Biochemist: The target is a phage tail protein from Bacillota: MAIAGFNGSVKIGAATTVSDIENWSLDIEAETLESNPFDGNGWRSAVAGIKGWSGSFEGTWKVSADTTGQKALQDALLAGTTLELRFYTNVTNYYSGTAYLTSMNVETPADDLVRITFDFQGTGALAYT

The starting minibinder is: SPKFNANEVRAAARERVRRLSDEELEELLRELDAIERDPEGLAERLRRVVKKFGIQLPEAFMDAMAEFFFDMVLYVAGMEAERRRRERQ

Backbone model:
């Protein structure tokens, strides 16, 4: 299941907005478990759970203007440490969880802006608030 | 358009730094510390340091991302120094 946030913000924790993120995408892998269809009353049931989550976010490079947001992403990537990421669907609501940054791809578009894509892999629960 | 992957650049920098002698690594760290204390002309100074120690960075991005590359090289060099210190214990 894929979810996308166009012009949605990304934060590190509650307070640190990553400047100039233009979009994010979130891929949720779920699994369904079925119980025995003859569980005494012949009822069939299914349990769904989140198996994993991963995705990407991208925007322009503004480190000199974003010394806490983009800098924190750099530091976590370099150290291989986890971050608490929030993927906002509006000003109030967001998906959140702990993740590693698995890749950072950088390119210069034709208009000479530096464009950055971070990939991430979740390491635990994903919540929606 | 020019492009790079930061994980690949870091891995190459790490491999180069791991091949430095103890003396070379100590000198690299001293030069990085000097830049950190007085970062005027960061991109040019970083270019000189990485050329001296054979560390390859994507030149097309050096001016726009000098701070990022400086932090990367400093991190990689510092982690290698710590790794060597732990092995001596």
């Amino acid at each position: 299941m894929a979810i996308a946030g166009f012009n949605g913000s990304v934060k590190i924790g509650a307070a640190t907005t990553v400047s100039d993120i233009e979009n994010w995408s979130l891929d949720i892998e779920a699994e369904t478990l079925e119980s025995n269809p003859f569980d005494g009353n012949g009822w069939r049931s299914a349990v769904a759970g989140i198996k994993g989550w991963s995705g990407s976010f991208e925007g322009t490079w503004k480190v000199s203007a974003d010394t806490t947001g983009q800098k924190a992403l750099q530091d976590a990537l370099l150290a291989g440490t986890t971050l608490e990421l929030r993927f906002y669907t509006n000003v109030t609501n967001y998906y959140s969880g702990t993740a590693y940054l698995t890749s950072m791809n950088v390119e210069t578009p034709a208009d000479d802006l530096v464009r950055i894509t971070f990939d991430f892999q979740g390491t635990g629960a994903l919540a929606y608030t | 358009s020019p492009k790079f992957n930061a994980n690949e650049v870091r891995a190459a920098a790490r491999e180069r730094v791991r091949r430095l002698s103890d003396e070379e690594l100590e000198e690299l760290l001293r030069e990085l510390d000097a830049i950190e204390r007085d970062p005027e002309g960061l991109a040019e100074r970083l270019r000189r340091v990485v050329k001296k120690f054979g560390i390859q960075l994507p030149e097309a991005f050096m001016d726009a991302m000098a701070e990022f590359f400086f932090d990367m090289v400093l991190y990689v060099a510092g982690m290698e120094a710590e790794r060597r210190r732990r092995e001596r214990q």

Structural biologist: All structures and binding effects here are predictions, so experiments might show otherwise.

Biochemist: The first mutant puts isoleucine in place of Phe4 and tyrosine in place of Phe61. Binder Phe4 touches target Val106 and pairs with its backbone, while Phe61 lies against target Val106, Glu107 and Thr108. Is that a gain or a loss for binding?

Structural biologist: A large predicted loss. No reliable bound arrangement emerges, and neither swap can be blamed alone.

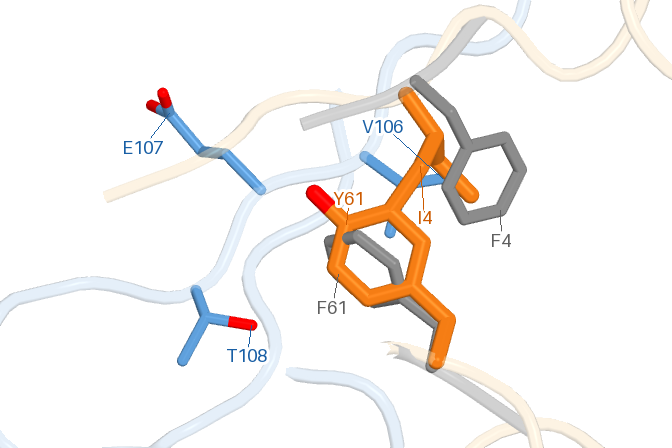
Isoleucine in place of Phe4 and tyrosine in place of Phe61, with old side chains gray, new ones orange, and target Val106, Glu107 and Thr108 blue. Only one of the repeated predictions is pictured each time, with dashes for its possible hydrogen bonds; the text goes by what most predictions agree on, which may be fewer bonds.

Biochemist: Binder Pro2 makes a backbone hydrogen bond with target Thr108. Is arginine in its place likely to strengthen binding?

Structural biologist: No, it is predicted to be neutral, so proline stays. Arginine keeps the bond, which plausibly depends little on the side chain.

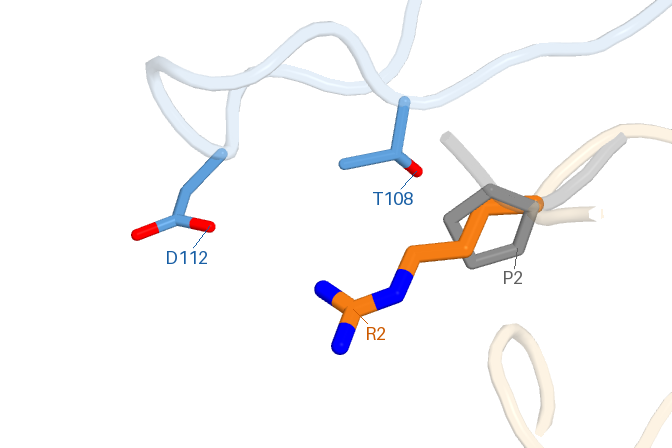
Arginine in place of Pro2, with target Thr108 and Asp112.

Biochemist: Imagine serine in place of Lys3, which rests against target Glu107. How would affinity compare?

Structural biologist: Predicted affinity is higher, making this the best design so far. Serine still touches Glu107. Elsewhere, binder Asp71 gains a hydrogen bond to target Gln74 and loses a like-charge encounter with target Asp75, which may explain the gain.

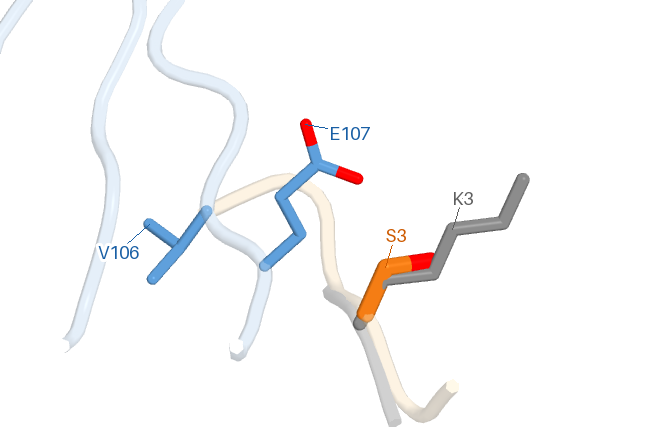
Serine in place of Lys3, with target Val106 and Glu107.

Biochemist: Take phenylalanine in place of Ser3, tyrosine in place of Phe61, histidine in place of Asp63 and isoleucine in place of Met72. Ser3 and Phe61 touch the target's strand, Met72 touches its Leu78, and Asp63 has no lasting partner. Does association weaken or strengthen?

Structural biologist: It weakens sharply in the prediction. Without a dependable complex, contacts cannot single out a cause.

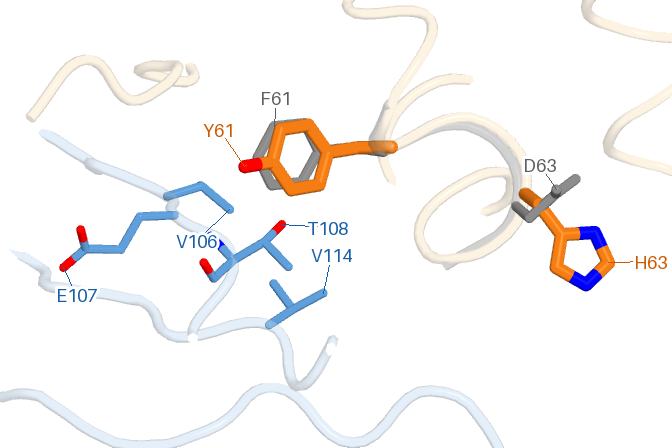
Tyrosine in place of Phe61 and histidine in place of Asp63, with target Val106, Glu107 and Thr108.

Biochemist: Binder Ala6 nestles against target Met104 and bonds to its backbone. Does isoleucine in its place, with tyrosine in place of Phe61, make the binder stickier?

Structural biologist: No, it is predicted to be far less sticky, with no clear placement. Isoleucine might crowd the backbone pairing, but tyrosine could equally be responsible.

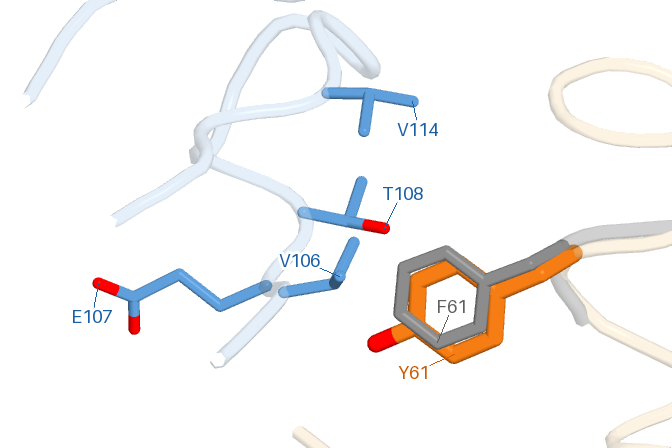
Tyrosine in place of Phe61, with target Val106, Glu107 and Thr108.

Biochemist: Now arginine goes in place of both Pro2 and Met79, methionine in place of Arg10, and glutamate in place of Asp71. Pro2 bonds to target Thr108, Arg10 to the backbone of target Leu77 and Leu78, and Asp71 to target Gln74. Met79 has no regular contact. Gain or loss?

Structural biologist: A predicted gain, and all four carry forward. Arg2 keeps the backbone bond, Met10 lies against target Leu78, Glu71 only grazes target Gln74 and Leu78, and Arg79 finds no steady partner. Methionine's nonpolar contact may help, but its effect is not isolated.

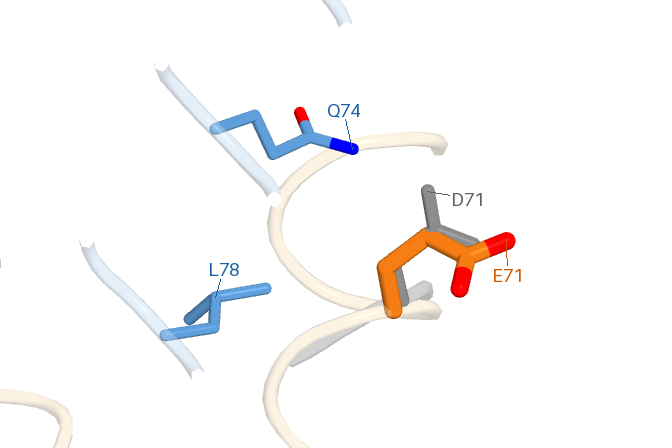
Glutamate in place of Asp71, with target Gln74 and Leu78.

Biochemist: Is asparagine in place of Met62, which has no persistent target contact, likely to strengthen binding?

Structural biologist: No, predicted binding is much weaker and the docking uncertain. Interface contacts do not explain it. Perhaps the binder's own fold needs a nonpolar residue here.

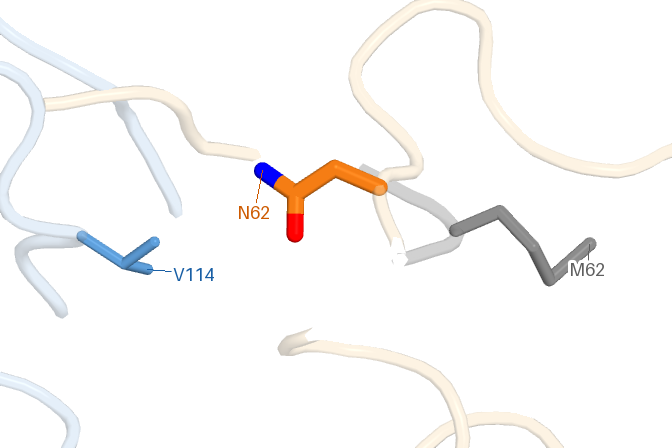
Asparagine in place of Met62, with target Val114.

Biochemist: Imagine tyrosine in place of Phe61, against the target's strand, and serine in place of Ala64, which brushes target Val114. How would affinity compare?

Structural biologist: Computed affinity is far lower. Tyr61 touches target Val106 and hydrogen-bonds to Thr108 but loses Glu107, while Ser64 skims target Trp61. The new bonds may not repay the cost of burying polar groups.

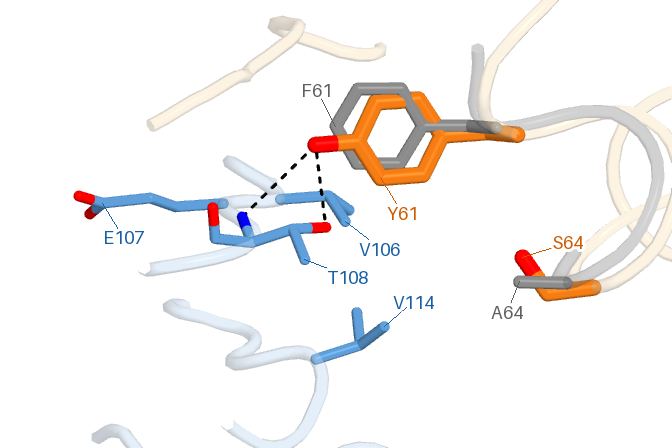
Tyrosine in place of Phe61 and serine in place of Ala64, with target Val106, Thr108 and Val114.

Biochemist: Consider phenylalanine in place of Ser1, histidine in place of both Arg2 and Asn7, and isoleucine in place of Met72. Ser1, Arg2 and Met72 meet target Pro109, Thr108 and Leu78 respectively, and Asn7 bonds to the backbone of target Thr102 and Met104. Does association weaken or strengthen?

Structural biologist: Modelled association weakens greatly, leaving no trustworthy complex. Losing Asn7's bonds is one possible cause among several.

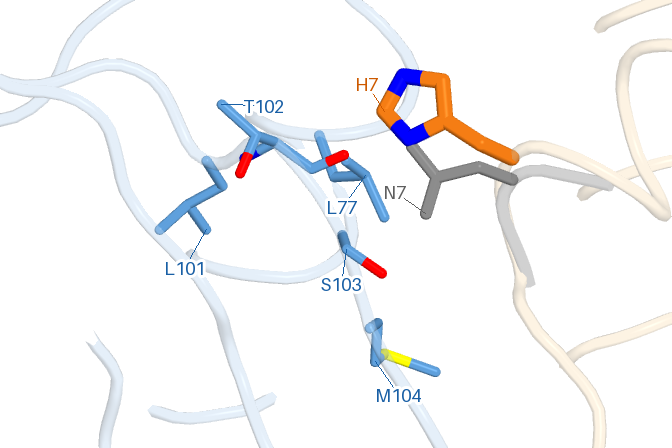
Histidine in place of Asn7, with target Thr102, Ser103 and Met104.

Biochemist: Does tyrosine in place of Phe61, on the target's strand, plus asparagine in place of Met62, without a stable contact, make it stickier?

Structural biologist: No, far less sticky by prediction, with no settled position. Asn62 already does that alone, so this says little about tyrosine.

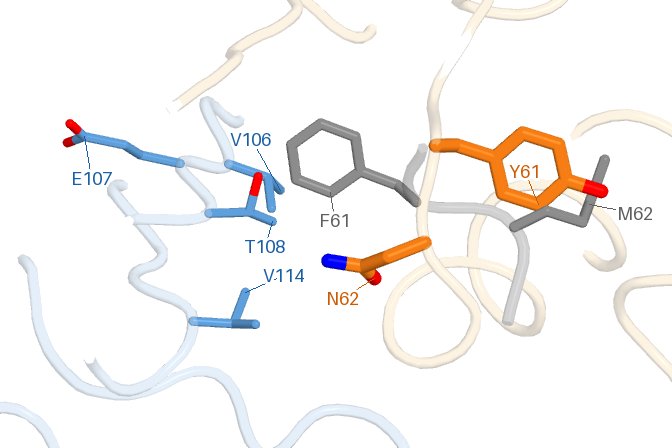
Tyrosine in place of Phe61 and asparagine in place of Met62, with target Val106, Thr108 and Val114.

Biochemist: Is isoleucine in place of Ala6, beside target Met104, together with asparagine in place of Met62, a gain or a loss?

Structural biologist: A heavy predicted loss, without a convincing bound structure. Again, Asn62 could account for it.

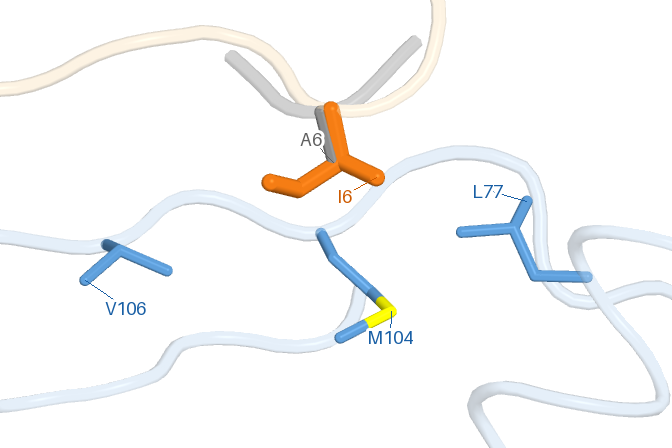
Isoleucine in place of Ala6, with target Leu77, Met104 and Val106.

Biochemist: Take leucine in place of both Asn7 and Phe61, isoleucine in place of Met65, and asparagine in place of Tyr75. The first two contact the target's strand, Met65 its Trp61 and Val106, and Tyr75 its Leu78 and Ala79. Is stronger binding likely?

Structural biologist: No, much weaker binding is expected, and the placement is unreliable. Hydrogen bonds and aromatic contacts may both suffer, but their effects cannot be separated.

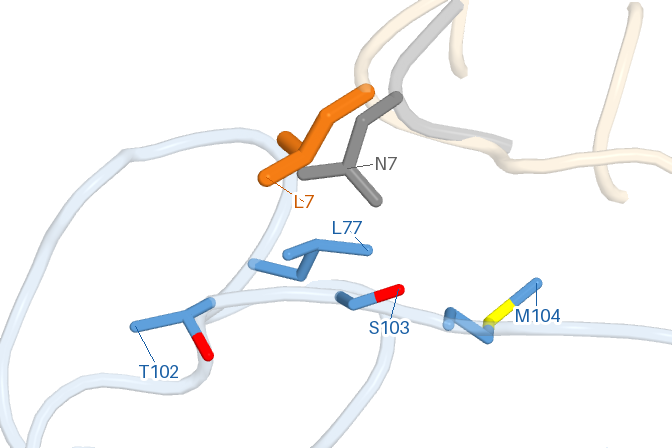
Leucine in place of Asn7, with target Thr102, Ser103 and Met104.

Biochemist: Imagine only phenylalanine in place of Tyr75, over target Leu78 and Ala79. How would affinity compare?

Structural biologist: Predicted affinity is comparable, so tyrosine stays. Phenylalanine covers the same residues, suggesting the hydroxyl is dispensable.

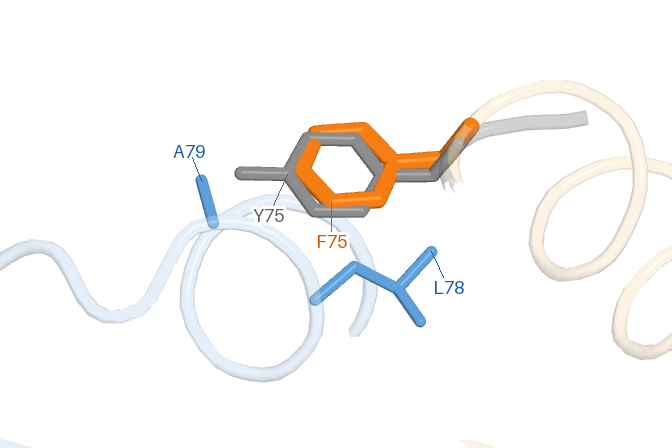
Phenylalanine in place of Tyr75, with target Leu78 and Ala79.

Biochemist: Next come asparagine in place of Arg2, lysine in place of Ser3, leucine in place of Met62, and aspartate in place of Glu71. Arg2 and Ser3 meet target Thr108 and Glu107, Met62 lacks a regular partner, and Glu71 grazes target Gln74 and Leu78. Does association weaken or strengthen?

Structural biologist: Neither, in the prediction, and none is kept. The strand contacts persist, and binder Asp71 forms a salt bridge with target Lys71 and a hydrogen bond with target Gln74. Leu62 has no steady target contact but seems tolerated, fitting a nonpolar role in the fold.

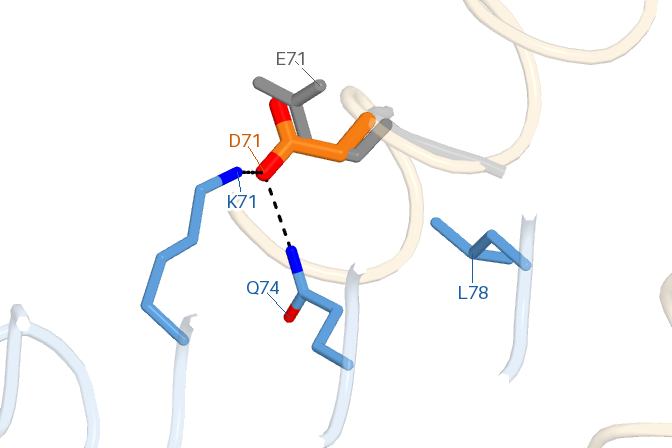
Aspartate in place of Glu71, with target Lys71, Gln74 and Leu78.

Biochemist: Does leucine in place of Met72, against target Leu78, make it stickier?

Structural biologist: No, it is modelled as about equally sticky, so methionine stays. Leucine keeps the contact, and either nonpolar chain apparently serves.

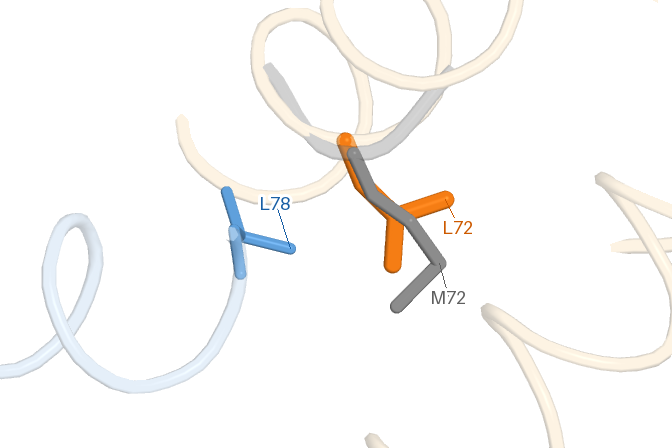
Leucine in place of Met72, with target Leu78.

Biochemist: What about methionine in place of Glu67, which brushes target Val63, and lysine in place of Glu71, which skims target Gln74 and Leu78? Gain or loss?

Structural biologist: A predicted gain, giving a new best design so far. Binder Lys71 forms a salt bridge with target Asp75, while Met67 has no lasting contact. Binder Phe68 gains target Leu78, though binder Met65 loses target Trp61 and Val106. The charge pairing plausibly helps, but neither swap appears alone.

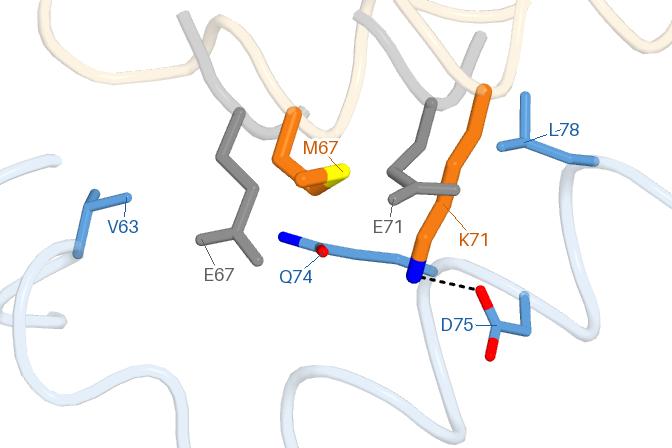
Lysine in place of Glu71 and methionine in place of Glu67, with target Val63, Gln74, Asp75 and Leu78.

Biochemist: Binder Asn5 hydrogen-bonds to target Ser103 and Asn105. Is aspartate in its place likely to strengthen binding?

Structural biologist: No, predicted binding falls steeply, with no well-defined complex. Aspartate has a similar shape but trades a hydrogen-bond donor for a negative charge, probably disrupting those bonds.

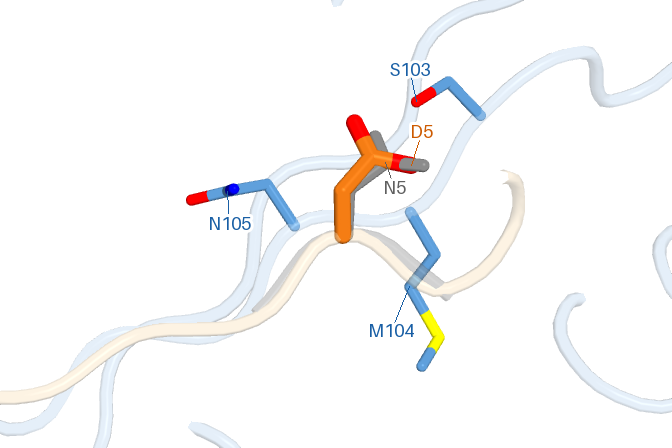
Aspartate in place of Asn5, with target Ser103, Met104 and Asn105.

Biochemist: Imagine leucine in place of Phe68, which touches target Gln74, Leu78 and Met104. How would affinity compare?

Structural biologist: Computed affinity is lower. Leucine keeps Gln74 and Met104 but misses Leu78, presumably because it cannot span what the ring does.

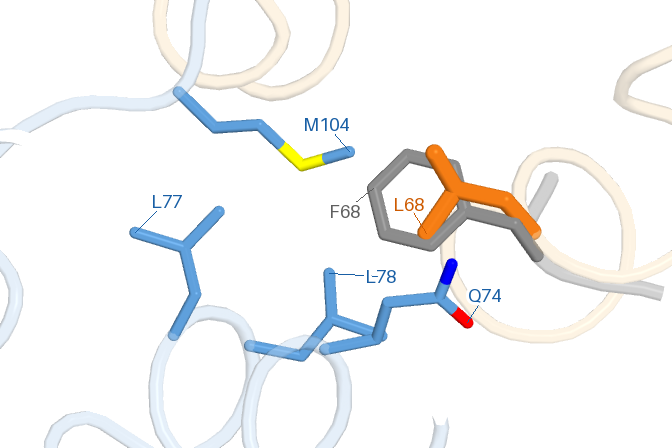
Leucine in place of Phe68, with target Gln74, Leu78 and Met104.

Biochemist: Which design is best overall?

Structural biologist: The one carrying Arg2, Ser3, Met10, Met67, Lys71 and Arg79, predicted to bind far better than the start: SRSFNANEVMAAARERVRRLSDEELEELLRELDAIERDPEGLAERLRRVVKKFGIQLPEAFMDAMAMFFFKMVLYVAGREAERRRRERQ

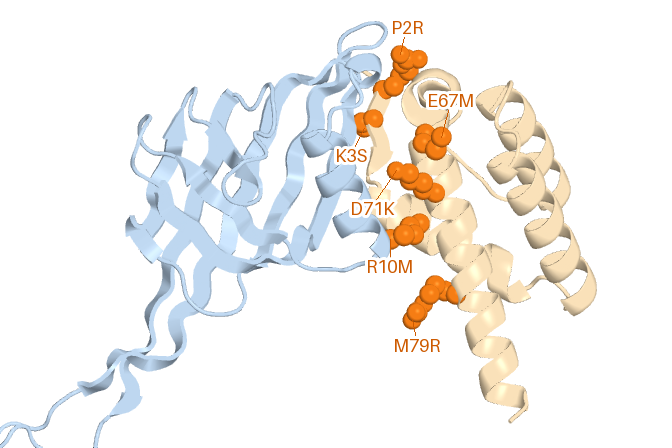
The final complex, with the target pale blue, the binder pale orange and side chains that differ from the start as orange spheres.

Biochemist: What does this target want from a binder?

Structural biologist: The predictions favor backbone pairing from binder positions 2, 4 and 6 to target Thr108, Val106 and Met104. Along that strand, the binder offers a small Ser3, neutral hydrogen-bonding amides at Asn5 and Asn7, and nonpolar contacts from Phe4, Ala6 and Phe61.

Around target Leu78, they favor nonpolar cover from the binder: phenylalanine at 68, methionine or leucine at 72, and an aromatic ring at 75. Binder Met10, and Lys71 facing target Asp75, also look useful, though each comes with other swaps.

They disfavor aspartate at binder position 5, asparagine at 62 and leucine at 68. Every mutant with tyrosine at 61 or isoleucine at 6 also fares much worse, so both are best avoided, although neither is tried alone.